The target is a cytochrome b5 heme-binding domain-containing protein.

Target sequence: MKEFTREELAQFDGQNGNKAYVAVKGVVYDVTGNAHWQAGEHHGVLAGKDVTEALSHSPHGDSVLAGLEKVGTLKD

Starting nanobody, numbered sequentially along the chain: QVQLVESGGGLVRTGGSLRLSCAASGSTLRKYAVKWYRQAPGLQREWIATIDILDDVNYASSVEGRFTGSRENEETVYLYLNNLEPEDTAVYYCEVRVVSENRNYWGQGTQVTVSS

The two are predicted to dock like this:
């Protein structure tokens, strides 16, 4: 699996034909086309970022990750 | 600073094909997604394809199946335009966003004209 830098991850923001990726607890997920991540956004949480802290405040928690494809890891 | 130059446009008949190039100078394209847009007269600029840093290509539905993007080398990407229709007539642009600079770089465009 690919190790993403934060700059590389930032390019997958769901905008203008980009796929939408997010990182959660060091794992990068493809959320493109997912109903919860329309246009690279989920309840104000933007794709292309480490969203671990933002999801920790969500009433859904990590359940929004269920069934998503893992595409890599986030480099420290 | 990244300078982009599109080329390969021209006049073709319906059903024809062209190969567009997006060439960089002053930098490499290897680390950046390269996007293709087009703008027909009187219309808004339309996204049509993205070649990402993993070399996967996503297409707008209007061109999927007819257009093919590829990365040729560290400085050049291509967009192959096949089965062209008059509605494909537009100026075609490539664009690169450099996230660390918070800047978008655009070429000047290449004209594609498709006659019936």
């Amino acid at each position: 699996m690919k190790e993403f830098t934060r700059e590389e991850l930032a390019q997958f923001d769901g905008q203008n034909g980009n796929k939408a990726y997010v990182a959660v607890k060091g794992v990068v997920y493809d959320v493109t086309g997912n109903a919860h991540w329309q246009a690279g956004e989920h309840h104000g949480v933007l794709a292309g970022k480490d969203v671990t802290e933002a999801l920790s405040h969500s009433p859904h928690g990590d359940s929004v990750l269920a069934g998503l494809e893992k595409v890599g890891t986030l480099k420290d | 600073q990244v300078q982009l130059v599109e080329s390969g446009g021209g006049l073709v008949r319906t059903g024809g094909s062209l190969r567009l190039s997006c060439a960089a100078s002053g930098s490499t394209l290897r680390k950046y997604a390269v996007k293709w847009y087009r703008q027909a007269p009187g219309l808004q600029r339309e996204w049509i394809a993205t070649i990402d840093i993993l070399d996967d290509v996503n297409y707008a539905s209007s061109v999927e199946g007819r257009f093919t993007g590829s990365r040729e080398n560290e400085e050049t990407v291509y967009l192959y335009l096949n089965n062209l229709e008059p509605e494909d007539t537009a100026v075609y642009y490539c664009e690169v966003r450099v996230v660390s600079e918070n800047r978008n770089y655009w070429g000047q465009g290449t004209q594609v004209t498709v006659s019936s």

All structures here, and all verdicts on whether a substitution helps, harms or leaves binding unchanged, are computed rather than measured.

## T50H

In the binder's CDR2, T50 hydrogen-bonds to the backbone of target N16 and rests against G17. What does T50H do?

Prediction: The design ranks far worse than the starting nanobody, which remains the reference, the best design so far. No reliable bound structure emerges. A histidine ring is probably too bulky for a position so close to the target's backbone.

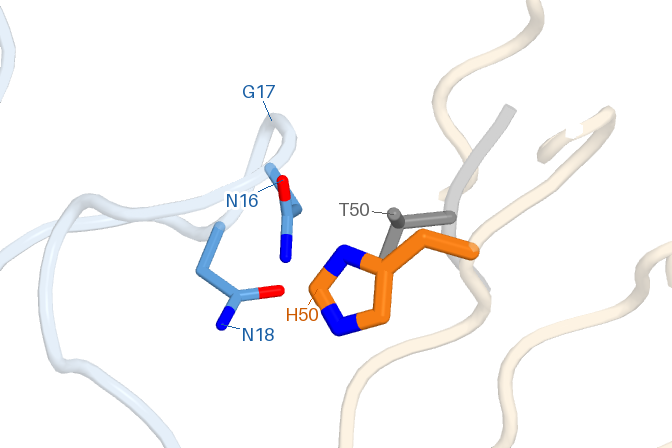
T50H, with the old side chain in gray, the new one in orange, and target N16, G17 and N18 in blue. Each close-up shows one of several predicted models, with close polar atoms joined by dashes; a bond that most other predictions lack is treated as absent in the text.

## D52E

D52 in CDR2 lies against target F12. How does D52E, which keeps the charge and adds a methylene group, fare?

Prediction: Predicted affinity decreases, so D52 stays. The complex cannot be modelled with confidence, but since the charge is unchanged, the extra length is the likely cause.

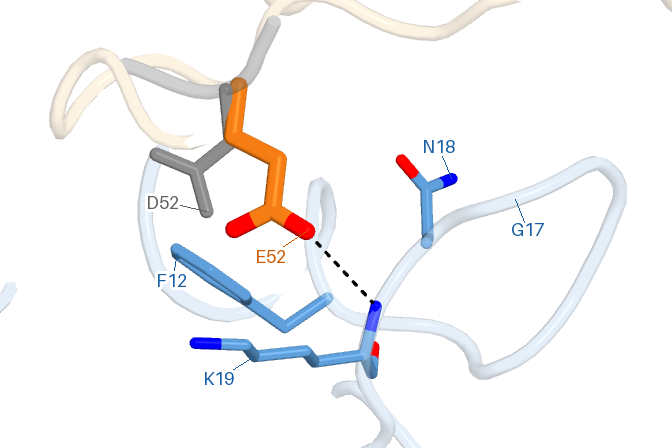
D52E beside target F12, G17, N18 and K19.

## N58F

N58 in CDR2 hydrogen-bonds to the backbone of target G17. What happens when N58F exchanges its amide for an aromatic ring?

Prediction: This design is predicted to bind better and becomes the reference. F58 lies against target G17 and K19, and covering this loop may be worth more than the hydrogen bond. Other contacts shift too: binder Y32 meets target E7 and Q11, a backbone hydrogen bond to Q11 passes from binder K31 to R97, and binder K35 loses its bond to target N18.

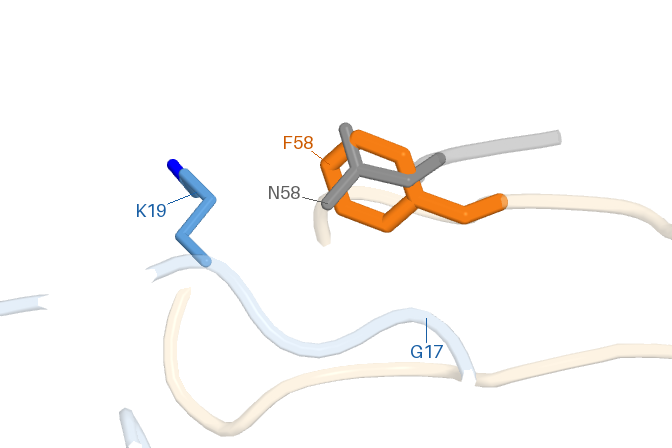
N58F with target G17 and K19.

## S100Y

S100 in CDR3 hydrogen-bonds to target E7 through both backbone and side chain. What is the effect of S100Y?

Prediction: Predicted affinity is about the same, and the reference keeps serine. Tyrosine retains the backbone bond to E7 but gives up the side-chain bond, suggesting that the serine hydroxyl contributes little.

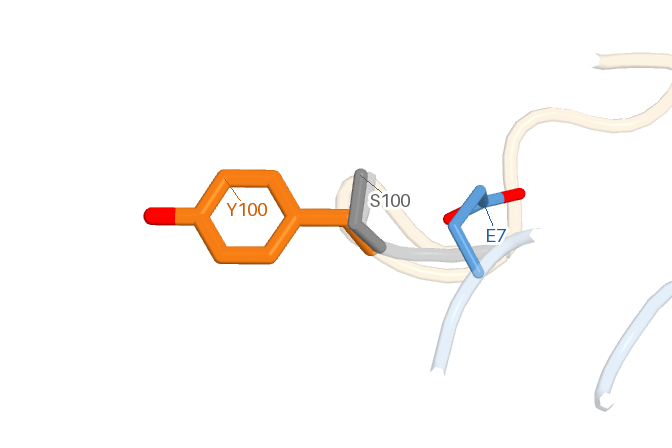
S100Y next to target E7.

## L54V

L54 in CDR2 sits against target K2 and F12. How does the smaller hydrophobic side chain of L54V compare?

Prediction: It ranks far worse, and leucine is retained. No dependable binding arrangement is found. Valine is shorter and branches nearer the backbone, so it may fail to reach the F12 ring and the hydrocarbon portion of K2.

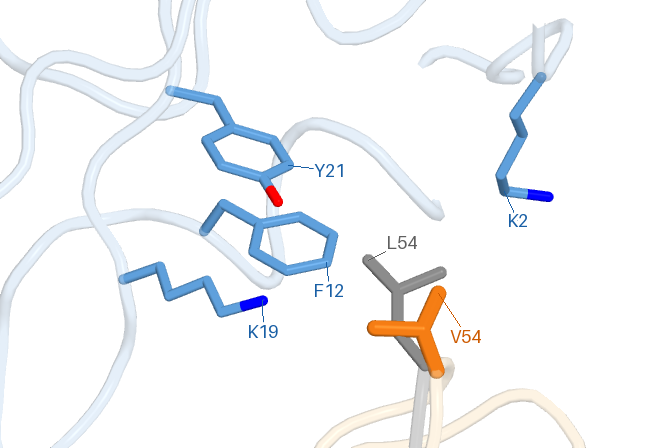
L54V near target K2, F12, K19 and Y21.

## S100K

Binder S100 makes its hydrogen bonds to E7, an acidic residue on a target helix. What follows from placing a positive charge there with S100K?

Prediction: The substitution is predicted to diminish binding sharply and is dropped. K100 only grazes E7. Binder V99 also loses its backbone bond to E7, and binder Y32 leaves target E7 and Q11. Because tyrosine was tolerated here, disruption of these backbone and neighboring contacts is a likelier cause than loss of the serine hydroxyl.

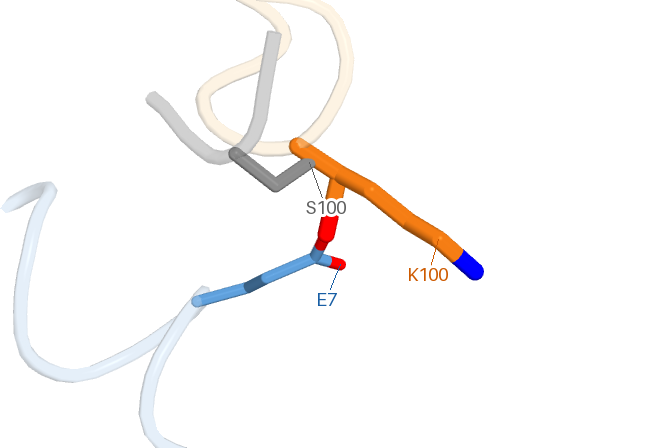
S100K alongside target E7.

## K31S

In the reference, K31 of CDR1 makes only glancing contact with target E8 and Q11. What does K31S change?

Prediction: Predicted affinity increases, and K31S joins N58F in the reference. Serine settles against E8 and hydrogen-bonds to it. A compact polar group may fit beside this helix more readily than a long, flexible lysine, despite lysine's complementary charge.

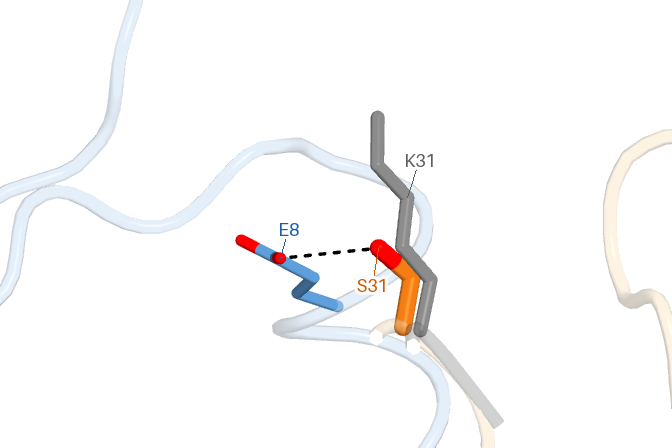
K31S with target E8.

## A33L

A33 in CDR1 forms a backbone hydrogen bond to target Q11. How does the design respond to A33L?

Prediction: It is predicted to bind far worse, so alanine stays. The binder can no longer be placed reliably. The backbone bond requires a close approach to the target, which a leucine side chain probably obstructs.

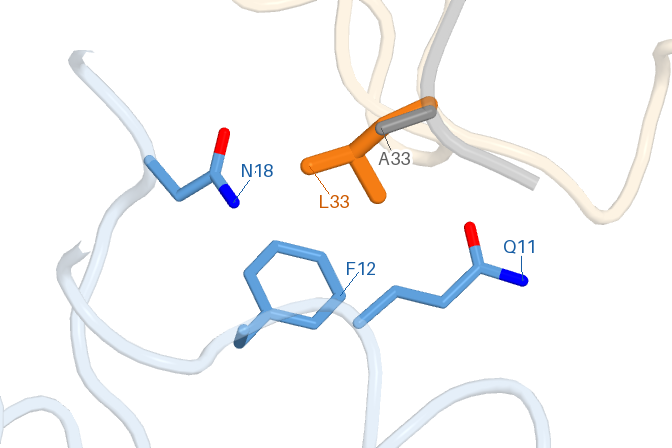
A33L near target Q11, F12 and N18.

## D52N

Binder D52 still rests on target F12. What comes of D52N, which removes the charge at nearly constant size?

Prediction: D52N is predicted to boost binding and is carried into the reference. N52 keeps the F12 contact and hydrogen-bonds to target N18, which binder T50 and F58 now also touch. Binder K35 trades its bond to the backbone of target Q15 for one to N16, while binder S31 loses its hold on target E8. The neutral amide seems to help CDR2 close around N18.

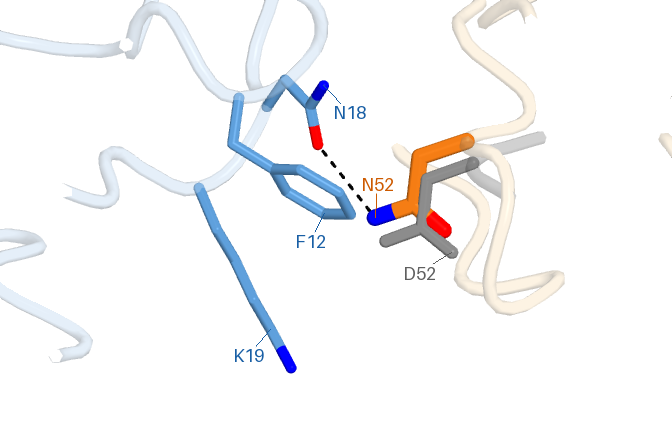
D52N with target F12, N18 and K19.

## F58L

Binder F58 now spans target G17, N18 and K19. How does F58L, hydrophobic but without the ring, rank?

Prediction: It ranks worse, and F58 remains. Leucine contacts only K19. Binder T50 parts from target N18 and framework Y37 loses its hydrogen bond to target N16, although binder S31 regains target E8. A broad, flat ring appears to cover this loop better than a branched chain.

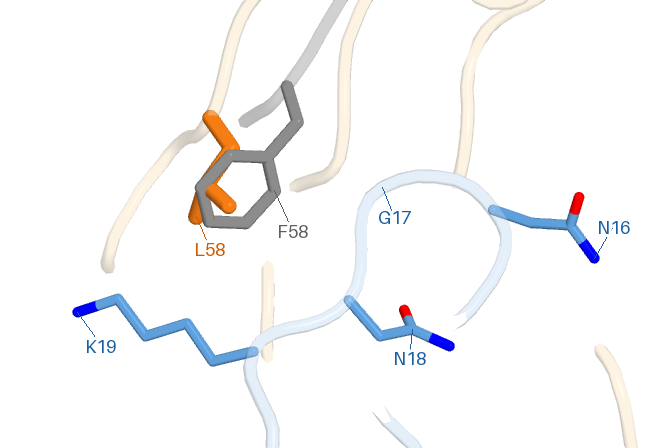
F58L beside target N16, G17, N18 and K19.

## N52M

Binder N52 touches target F12 and hydrogen-bonds to N18. What does the longer, nonpolar side chain of N52M bring?

Prediction: Predicted affinity decreases steeply, leaving the reference unchanged. Methionine touches target Q11, F12 and N18, but the hydrogen bond to N18 disappears, as does binder T50's contact with that residue. Wider contact apparently cannot replace a short, polar fit.

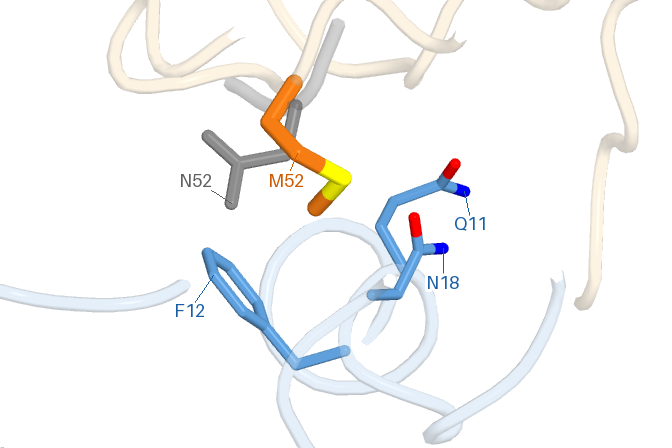
N52M with target Q11, F12 and N18.

## Y32D

Y32 in CDR1 lies against target E7 and Q11. What is the result of Y32D?

Prediction: The design ranks far worse and is set aside, with no trustworthy model of the complex. Aspartate removes the ring that covered the helix and probably brings a negative charge near target E7. Either effect could be responsible.

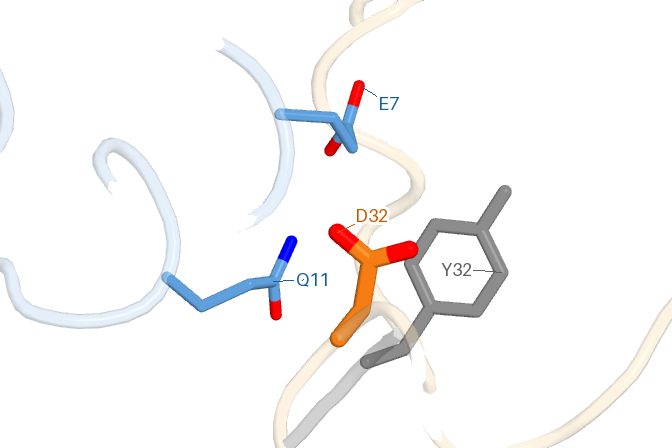
Y32D laid onto the earlier design's pose, with target E7 and Q11.

## N52F

Besides bonding to target N18, binder N52 contacts the aromatic ring of target F12. What if N52F gives it a ring of its own?

Prediction: N52F is predicted to diminish binding greatly, so asparagine stays. The bound arrangement is uncertain. Glutamate, methionine and phenylalanine have all fared poorly here despite their different chemistry, which points to a limit on size.

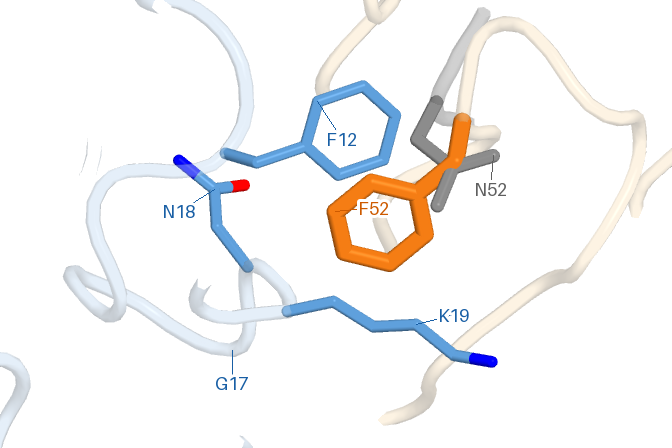
N52F near target F12, G17, N18 and K19.

## V98H

V98 in CDR3 only brushes target E7. Does V98H make a difference?

Prediction: The design ranks about level with the reference, which keeps valine. Histidine likewise makes little contact with E7, so this side chain is probably peripheral. Binder S31 engages target E8 and binder I53 reaches target Q11, without evident benefit.

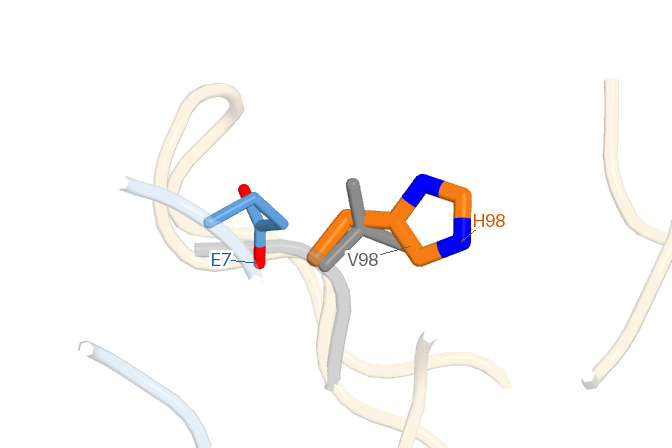
V98H and target E7.

## F58N

Binder F58 covers target G17, N18 and K19. With K31S and D52N in place, what happens when F58N restores the starting residue?

Prediction: The design is predicted to bind worse, and phenylalanine is kept. N58 touches only G17, and binder T50 and N52 both lose target N18, although hydrogen bonds to the backbone of target Q15 and N16 return. The ring may therefore support its neighbors' contacts as well as making its own.

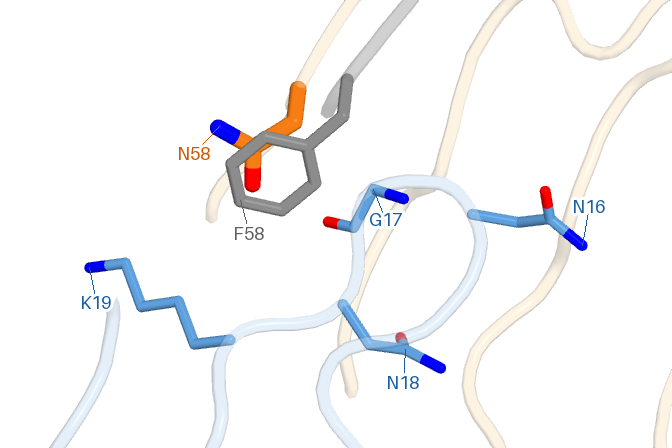
F58N with target N16, G17, N18 and K19.

## I53M

I53 in CDR2 nestles against target E8 and F12. How does the more flexible side chain of I53M perform?

Prediction: Predicted affinity holds roughly steady, and the substitution is not adopted. Methionine keeps these contacts and extends to target K2, while binder S31 bonds to E8 again. The position seems to accept hydrophobic side chains of differing shape.

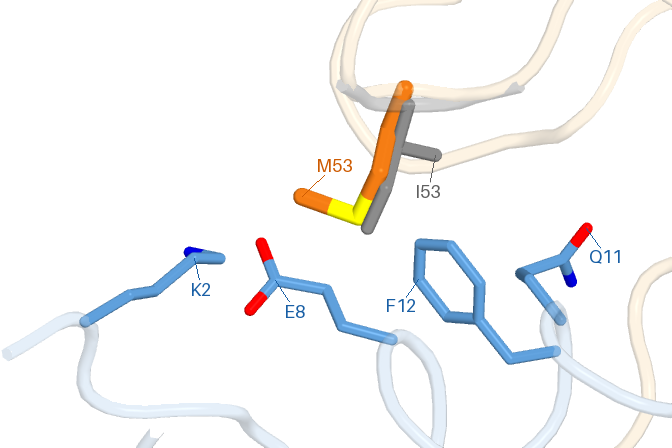
I53M among target K2, E8, Q11 and F12.

## D56F

D56 in CDR2 forms a salt bridge with target K19. What does D56F do to the design?

Prediction: It ranks far worse, so D56 is retained. No convincing complex is obtained. Phenylalanine cannot pair with the lysine's charge, making the lost salt bridge a likely cause, though the added bulk may contribute.

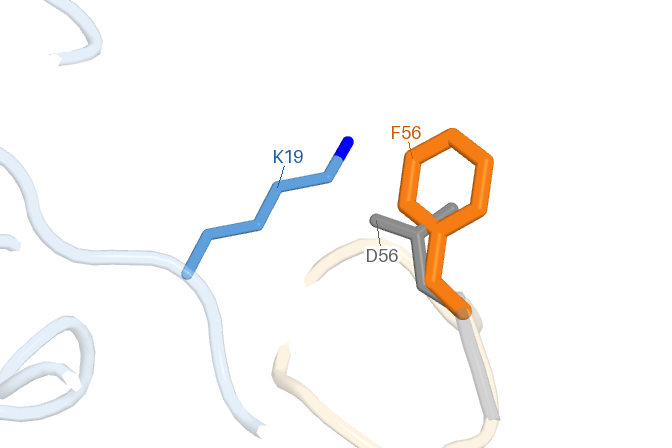
D56F laid onto the earlier design's pose, with target K19.

## S31H

In the current reference, binder S31 makes only faint contact with target E8 and Q11. Where does S31H rank?

Prediction: It ranks about the same, and serine stays. Histidine leans on E8 and hydrogen-bonds to it, and binder L54 gains contact with target Y21. These added contacts do not explain the unchanged result, and they suggest that an E8 bond alone counts for little.

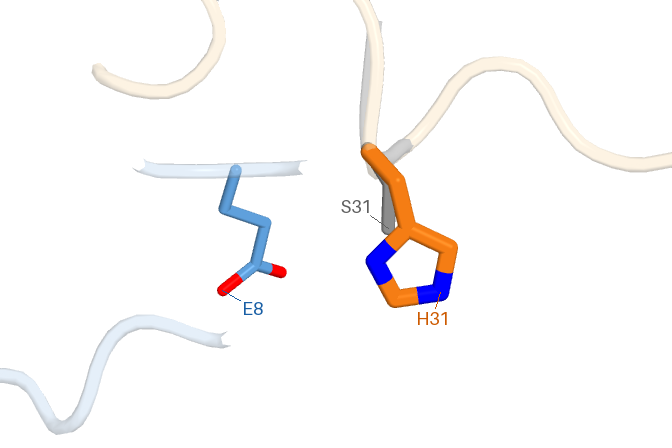
S31H beside target E8.

## The final design

The best design overall is K31S/D52N/N58F. It ranks far better than the starting nanobody, and its interface is modelled with confidence.

Final sequence: QVQLVESGGGLVRTGGSLRLSCAASGSTLRSYAVKWYRQAPGLQREWIATINILDDVFYASSVEGRFTGSRENEETVYLYLNNLEPEDTAVYYCEVRVVSENRNYWGQGTQVTVSS

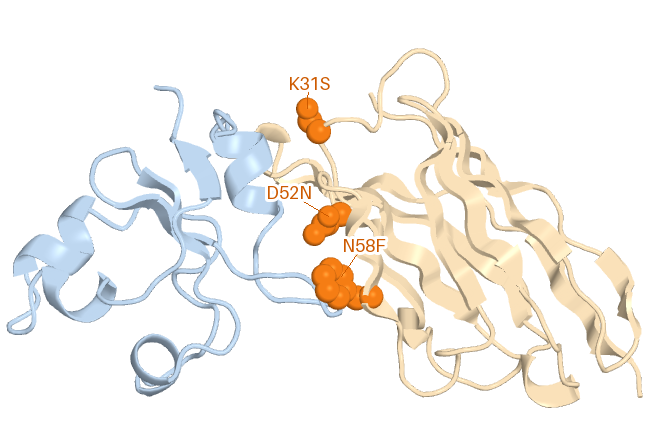
The whole final complex, with the target in pale blue, the binder in pale orange, and the K31S/D52N/N58F side chains as orange spheres.

## What does this target want from a binder?

The predictions favor a CDR2 closely fitted to target F12 and the loop from N16 to K19. At binder position 58, phenylalanine does better than leucine or asparagine, probably because it covers more of the loop. At 52, the preference is for a short, neutral asparagine that touches F12 and bonds to N18. Binder position 50 favors threonine over histidine, and 56 favors an aspartate paired with target K19. Hydrophobic side chains at 53 and 54 complete the contact with F12, with isoleucine or methionine serving at 53 and leucine preferred to valine at 54.

Along the target helix bearing E7, E8 and Q11, the predictions favor the binder's Y32 ring, a small A33, and serine or histidine at 31. Backbone hydrogen bonds run from binder A33 and R97 to target Q11, and from binder V99 and S100 to target E7. Histidine at 98 and tyrosine at 100 are tolerated without gain. Binder K35, Y37 and W47 contact target N16 in the final model, but their importance was not tested.

The changes to avoid, by these predictions, are added bulk at binder positions 33, 50 and 52, a shorter side chain at 54, an acid at 32, and a hydrophobic ring in place of the acid at 56. Lysine at 31 or 100 is also disfavored, even though both positions face target glutamates.